The target was a DUF7681 family protein from Enterobacteriaceae.

Target sequence: MSEAKPQDGTTVKGYRTLTPGDIERMNRLKGVSRHFCSLLDTERGELLAIRNDSSMLSAEQAREIDDALRCLSIARTKMQEACMWSCRAVARPDADC

Starting minibinder sequence: QYTEDAEIGVRLLEEAREFAKGLHERRIAASEESGDTAQTDKILASYKKFDSAVEELIEDLRS

Predicted structure:
């Protein structure tokens, strides 16, 4: 068990203890993130299937699919950031309880 | 600082929520085009569940 390490989900061990409610909120956030990424993975698979059948695509259609794939990657990164800031808000590094 | 962290998290969750809405709308259109009403119902249920969970988190972070 690491008493001083930030990997425990707190910034500084010993200044704020996470409540069961804090842990539940973090777990719900994880669930939302997993669900969102699952939606992204499903869409990615469908776009790649269309992209691989290139005999059916115009150059414009292919570019639109490539743009969509890039947007899926950006969306995943944004969800990772959303989780980071939301967990930080829940942990409140300066809190005394 | 703490309020600023929540605001950033909420803003990004709202962006993800809007993105998921777009994905959902495309999947519904494709499913309706195929005529598979059972699949369409499953997609709608999944989206509602996701959207409700995000809304609840946003309200928690704002409180």
């Amino acid at each position: 068990m690491s008493e001083a390490k930030p990997q425990d989900g707190t910034t500084v061990k010993g200044y704020r203890t996470l409540t069961p409610g804090d842990i539940e909120r973090m777990n719900r956030l994880k669930g939302v993130s997993r669900h969102f990424c699952s939606l992204l993975d499903t869409e990615r698979g469908e776009l790649l299937a269309i992209r691989n059948d290139s005999s059916m695509l115009s150059a414009e259609q292919a570019r639109e699919i490539d743009d969509a794939l890039r947007c899926l990657s950006i969306a995943r990164t944004k969800m990772q950031e959303a989780c980071m800031w939301s967990c930080r808000a829940v942990a409140r590094p300066d809190a005394d309880c | 600082q703490y309020t600023e962290d929540a605001e950033i998290g909420v803003r990004l969750l709202e962006e993800a929520r809007e993105f998921a809405k777009g994905l959902h709308e495309r999947r519904i259109a494709a499913s309706e085009e195929s005529g598979d009403t059972a699949q369409t119902d499953k997609i709608l249920a999944s989206y509602k569940k996701f959207d409700s969970a995000v809304e609840e988190l946003i309200e928690d972070l704002r409180s």

Nothing here was measured: all structures and binding effects came from a structure prediction model.

Trial 1 changed the binder's Ala16 to Leu and Glu56 to Lys, which according to the model increased binding. Ala16, on the first helix, had touched target Phe36; leucine also reached target Lys78 and Met79, plausibly burying more hydrophobic surface. On the second helix, Lys56 still lay against target Arg28 but gave up the salt bridge. Neither mutation was tested alone, and both entered the baseline, the best design so far.

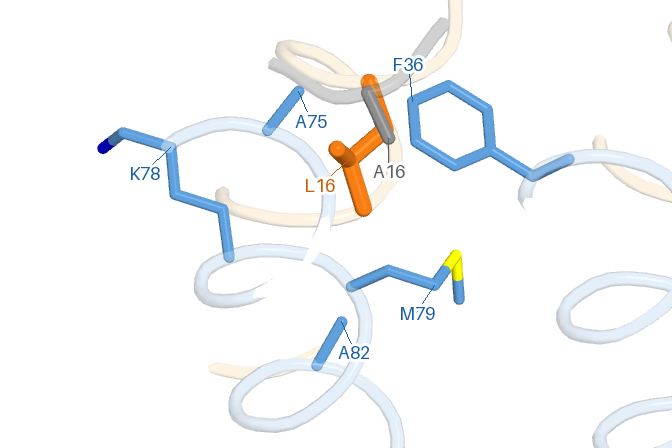
Ala16 to Leu near target Phe36, Lys78 and Met79, with the old side chain gray, the new one orange and target residues blue. Only one of the repeated predictions is pictured each time, with dashes for its possible hydrogen bonds; only those that persist from model to model count as bonds in the text.

Trial 2 combined Glu15 to Ile, Arg26 to Met and Asp60 to Pro. In short, binding was likely far worse. The original residues had formed salt bridges with target Lys78, Glu43 and Arg28, respectively. All three charges were removed, and proline may also have distorted the second helix, but the model could not place the variant reliably.

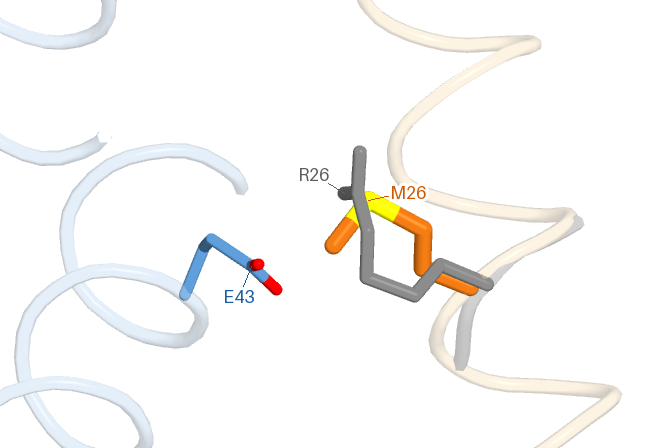
Arg26 to Met, overlaid on the baseline pose, beside target Glu43.

In trial 3, the variant with Asp5 to Asn, His24 to Asn and Arg26 to Val was predicted to be a much worse binder than the baseline. Binder Asp5 and Arg26 had paired with target Arg88 and Glu43, while His24 had rested on target Leu39. Neutral replacements could not preserve those charge pairs, though with no trustworthy complex the cause stayed open.

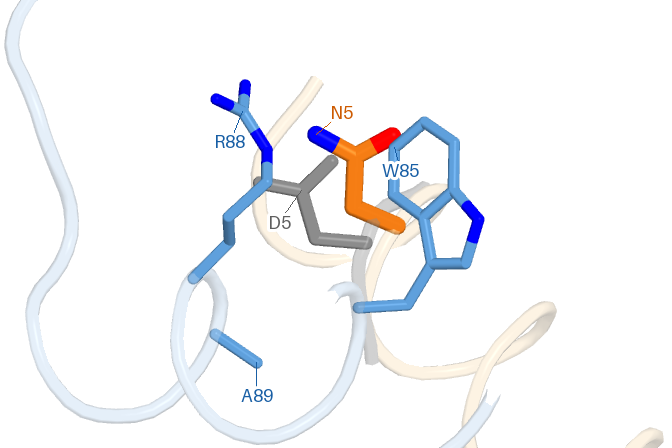
Asp5 to Asn, overlaid on the baseline pose, with target Trp85, Arg88 and Ala89.

In trial 4, Glu15 to Gln with Leu61 to Met was predicted to leave binding about unchanged. Gln15 only grazed target Lys78, the former salt bridge partner, and Met61 sat against target Ser86 as leucine had. The bridge therefore seemed dispensable, unless methionine offset its loss. Neither mutation was kept.

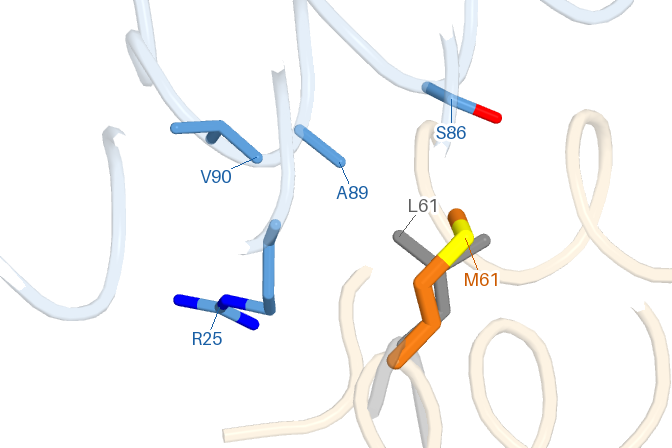
Leu61 to Met among target Arg25, Ser86, Ala89 and Val90.

With Leu23 to Gln and His24 to Trp in trial 5, the modelled interaction lost much of its strength against the baseline. Both original residues had leaned on target Leu39, and Leu23 also on target Glu43. Added polarity or a bulky ring could have disrupted this patch, but the variant's placement was too uncertain to tell.

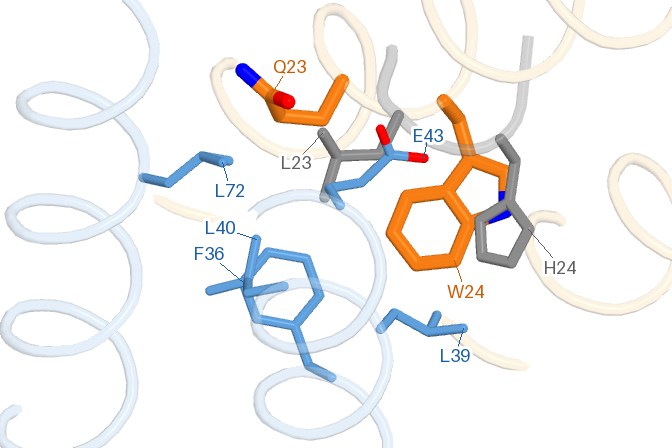
Leu23 to Gln and His24 to Trp near target Phe36, Leu39 and Glu43.

For the trial 6 binder, carrying Asp5 to Trp, Ile8 to Trp and Glu15 to Tyr, predicted association was strongly disfavored relative to the baseline. Binder Asp5 and Ile8 had packed against target Trp85, where two more large rings may not have fit. The acids that paired with target Arg88 and Lys78 were also gone, and no dependable binding mode emerged.

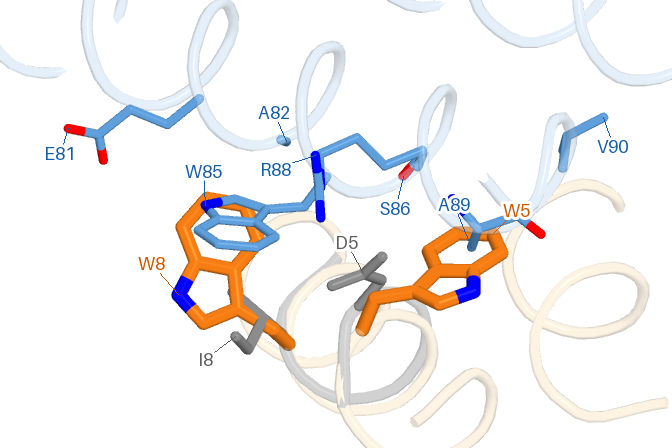
Asp5 to Trp and Ile8 to Trp, overlaid on the baseline pose, around target Trp85 and Arg88.

Trial 7 changed only Phe50 to Val, which according to the model greatly decreased binding. From the binder's second helix, Phe50 had spanned target Val32, His35 and Phe36. The variant could not be positioned with confidence, but the short, branched valine presumably failed to cover the surface that the aromatic ring had buried.

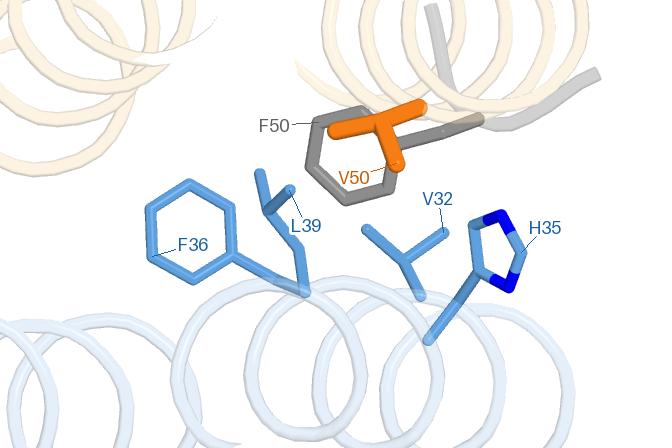
Phe50 to Val facing target Val32, His35, Phe36 and Leu39.

The short version for trial 8, Ala20 to Tyr, was likely much worse binding. The methyl group of binder Ala20 had sat directly against target Phe36. A tyrosine ring probably had no room at such a close approach, although the model offered no reliable arrangement in which to check.

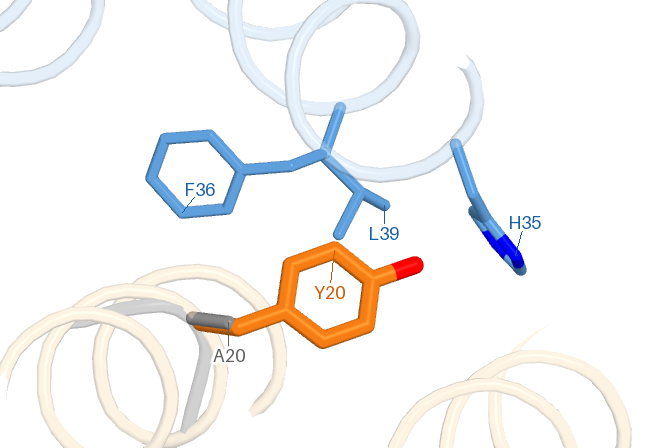
Ala20 to Tyr, overlaid on the baseline pose, with target His35, Phe36 and Leu39.

In trial 9, the Ser46 to Leu variant was computed to be a worse binder than the baseline. Ser46, on the binder's second helix, had hydrogen bonded to target His35. Leucine still touched the histidine but could not form that bond, suggesting that nonpolar contact was a poor substitute here.

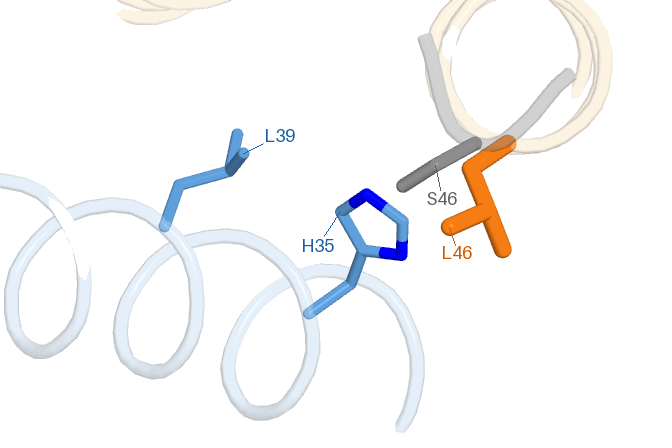
Ser46 to Leu beside target His35 and Leu39.

In trial 10, Arg26 to Asn was predicted to leave binding essentially unchanged. The salt bridge to target Glu43 disappeared, and the shorter asparagine found no lasting contact. That bridge apparently contributed little, which cast suspicion on the other mutations in trials 2 and 3. The baseline kept Arg26.

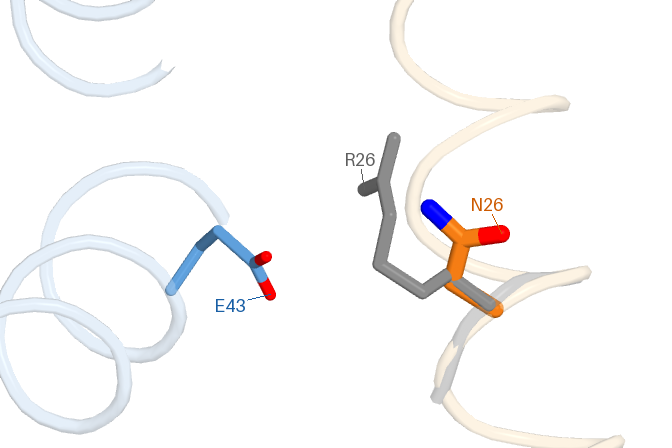
Arg26 to Asn with target Glu43.

Trial 11 introduced Gly9 to Val, Leu23 to Glu and Ala53 to Tyr, and the modelled interaction became far weaker than the baseline's. Binder Gly9 had skimmed target Ala82, Trp85 and Ser86, and binder Ala53 had brushed target Arg28 and Val32, so larger residues risked crowding. Glutamate also replaced a leucine that had lain against target Glu43, inviting repulsion. Without a credible pose, these remained guesses.

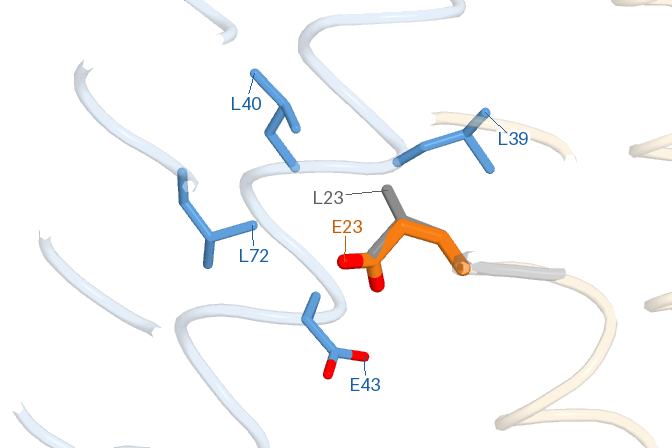
Leu23 to Glu, overlaid on the baseline pose, near target Leu39, Leu40 and Glu43.

For the binder carrying Ala20 to Gly in trial 12, computed association was heavily disfavored relative to the baseline. Without the methyl group, position 20 scarcely reached target Phe36, and glycine may also have loosened the helix. Taken with the tyrosine result, this suggested a space closely matched to alanine.

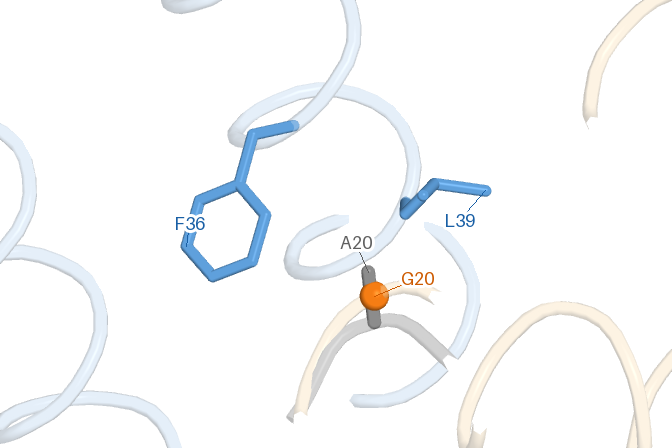
Ala20 to Gly beside target Phe36 and Leu39.

According to the model, Leu57 to Tyr in trial 13 decreased binding. Leucine had contacted target Leu29 and Val32; tyrosine kept Leu29 but exchanged Val32 for target Arg25 and Ser86. Elsewhere, binder Leu13 gained contact with target Met79, and binder Leu61 left target Ser86. The larger ring seemed to have rearranged the packing at a net cost.

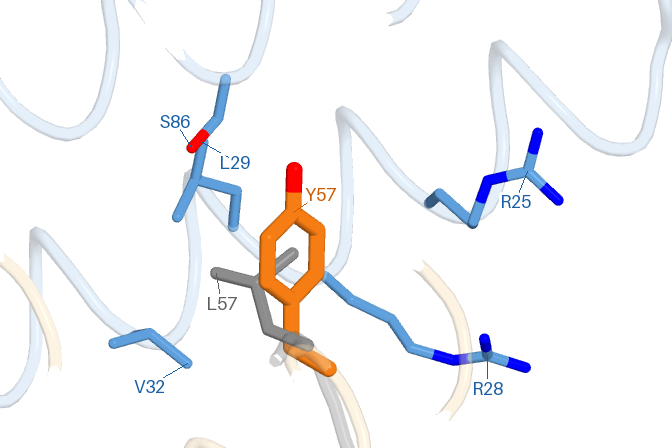
Leu57 to Tyr among target Arg25, Leu29, Val32 and Ser86.

Trial 14 paired Leu16 to Phe with Leu57 to Lys, and the likely result was far worse binding. Phenylalanine may have overfilled the space that leucine occupied between target Phe36, Lys78 and Met79, while lysine would have brought a charge toward the target's nonpolar Leu29 and Val32. The complex was poorly defined, and the two effects could not be separated.

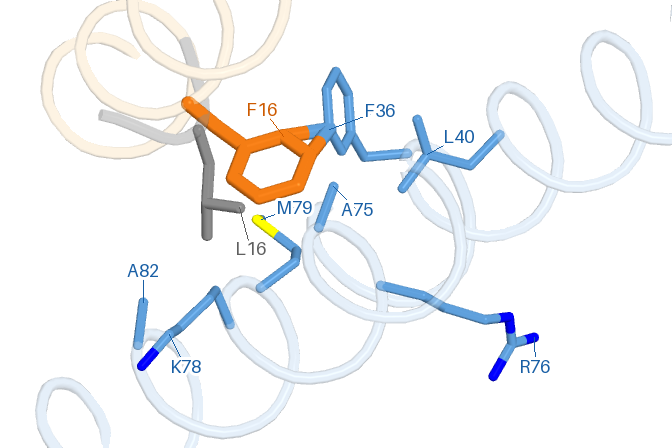
Leu16 to Phe near target Phe36, Lys78 and Met79.

In trial 15, the Ser46 to Asp variant was predicted to be a better binder than the baseline. Both residues hydrogen bonded to target His35, so the contacts alone did not explain the gain. A carboxylate may have been a stronger partner for histidine, consistent with the loss seen for leucine. Asp46 joined the baseline.

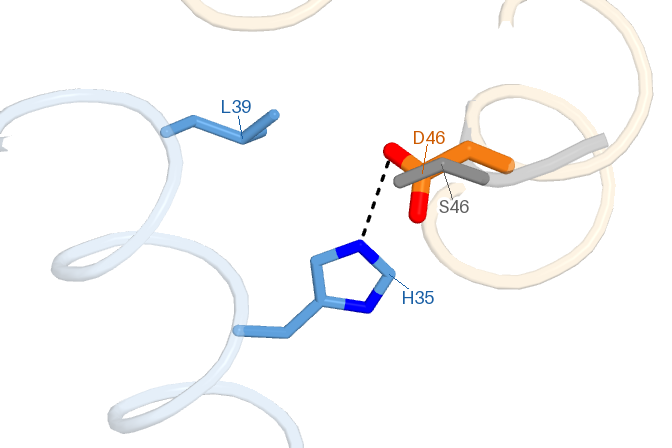
Ser46 to Asp beside target His35 and Leu39.

In trial 16, Tyr2 to Glu, Leu13 to Ser and Asp60 to Gln were together predicted to weaken binding sharply. Binder Tyr2 had no persistent contact in this baseline, but Leu13 had covered target Ala82, and Asp60 had touched target Arg25 and paired with target Arg28. Losing hydrophobic packing or the charge pair could have mattered; the model settled on no convincing orientation.

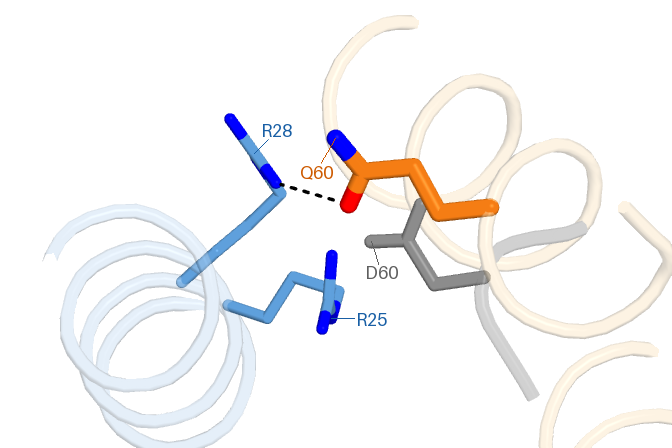
Asp60 to Gln with target Arg25 and Arg28.

With Gly9 to Ala, His24 to Asn and Ile28 to Met in trial 17, the modelled interaction roughly kept the baseline's strength. Ala9 packed against target Trp85 and Ser86, which glycine had only brushed, while Asn24 lost target Leu39 and binder position 28 stayed unengaged. Binder Lys56 no longer held its charge near target Arg28, and binder Leu61 lost target Ser86. Gains and losses may have cancelled, and nothing was carried forward.

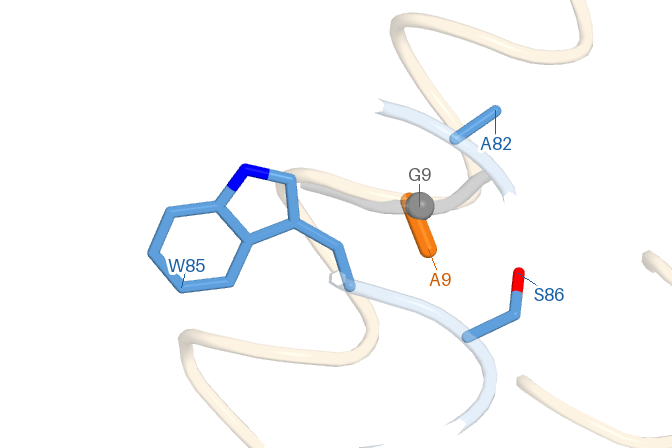
Gly9 to Ala facing target Ala82, Trp85 and Ser86.

For the trial 18 binder, with Leu12 to Tyr, Leu23 to Ile and Arg27 to Leu, predicted association was far less favorable than the baseline's. Leu12 had rested on target Glu81 and Ala82, Leu23 on target Leu39 and Glu43, and Arg27 only lightly on that same Leu39. Extra bulk at position 12 or altered branching at 23 might have spoiled the fit, but no reliable structure showed this.

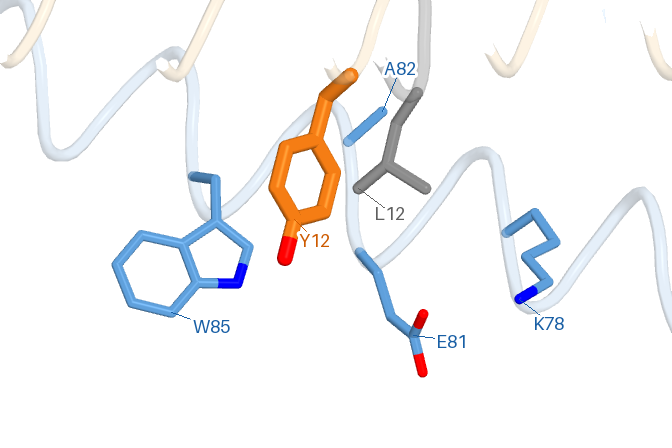
Leu12 to Tyr among target Lys78, Glu81, Ala82 and Trp85.

Trial 19 changed Gln1 to Ser, His24 to Tyr and Leu57 to Ser, which according to the model increased binding. Tyr24 retained target Leu39 and added a hydrogen bond to target His35, a plausible but unisolated source of the gain. Ser57 kept target Leu29 but lost target Val32, and position 1 remained unengaged. Binder Tyr2 gained a hydrogen bond to the backbone of target Arg92 and contact with target Pro93, binder Arg27 met target Thr42, and the like charges of binder Lys56 and target Arg28 were no longer close. All three mutations were kept.

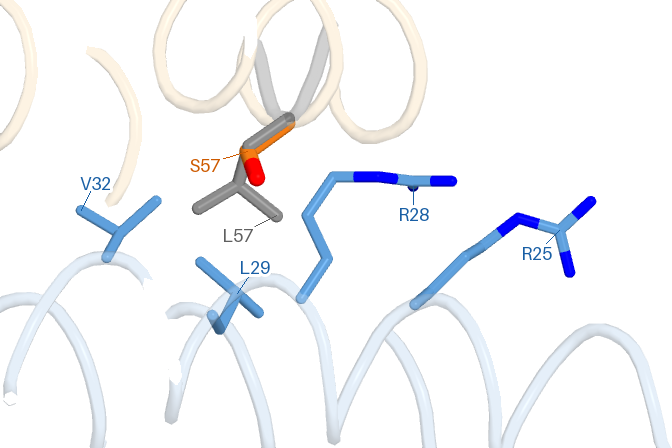
Leu57 to Ser near target Arg25, Arg28, Leu29 and Val32.

The best design was that of trial 19, which carried Ser1, Leu16, Tyr24, Asp46, Lys56 and Ser57 and was predicted to bind far better than the start.

Final sequence: SYTEDAEIGVRLLEELREFAKGLYERRIAASEESGDTAQTDKILADYKKFDSAVEKSIEDLRS

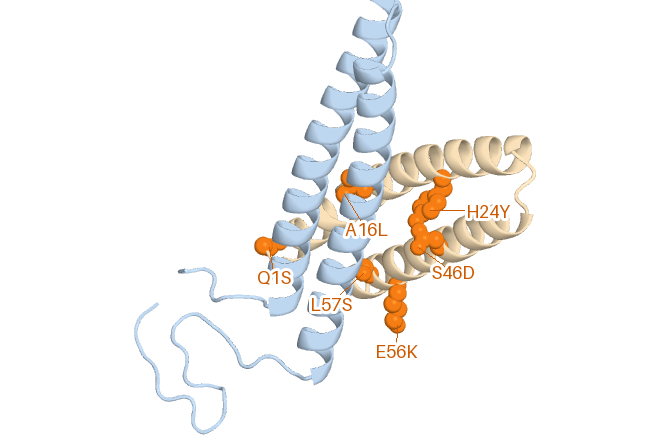
The whole final complex, with the target pale blue, the binder pale orange and side chains that differ from the start as orange spheres.

Overall, the predictions favored a closely fitted hydrophobic cluster around target Phe36, made of binder Leu16, Phe19, Ala20 and Phe50. Single mutations argued most clearly for alanine at 20 and a large ring at 50. Beside this cluster, target His35 was best served by hydrogen bond partners: aspartate at 46 and, less certainly, tyrosine at 24. The best design also retained nonpolar packing from binder Ile8, Leu12, Leu13 and Leu23, and salt bridges from binder Asp5 and Asp60 to target Arg88 and Arg28. These were only changed in combinations, all predicted to bind much worse, whereas the bridges from binder Glu15 and Arg26 appeared optional. The predictions disfavored enlarging or removing the side chain at 20, shrinking 50, making 46 nonpolar, and placing a bulky ring at 57.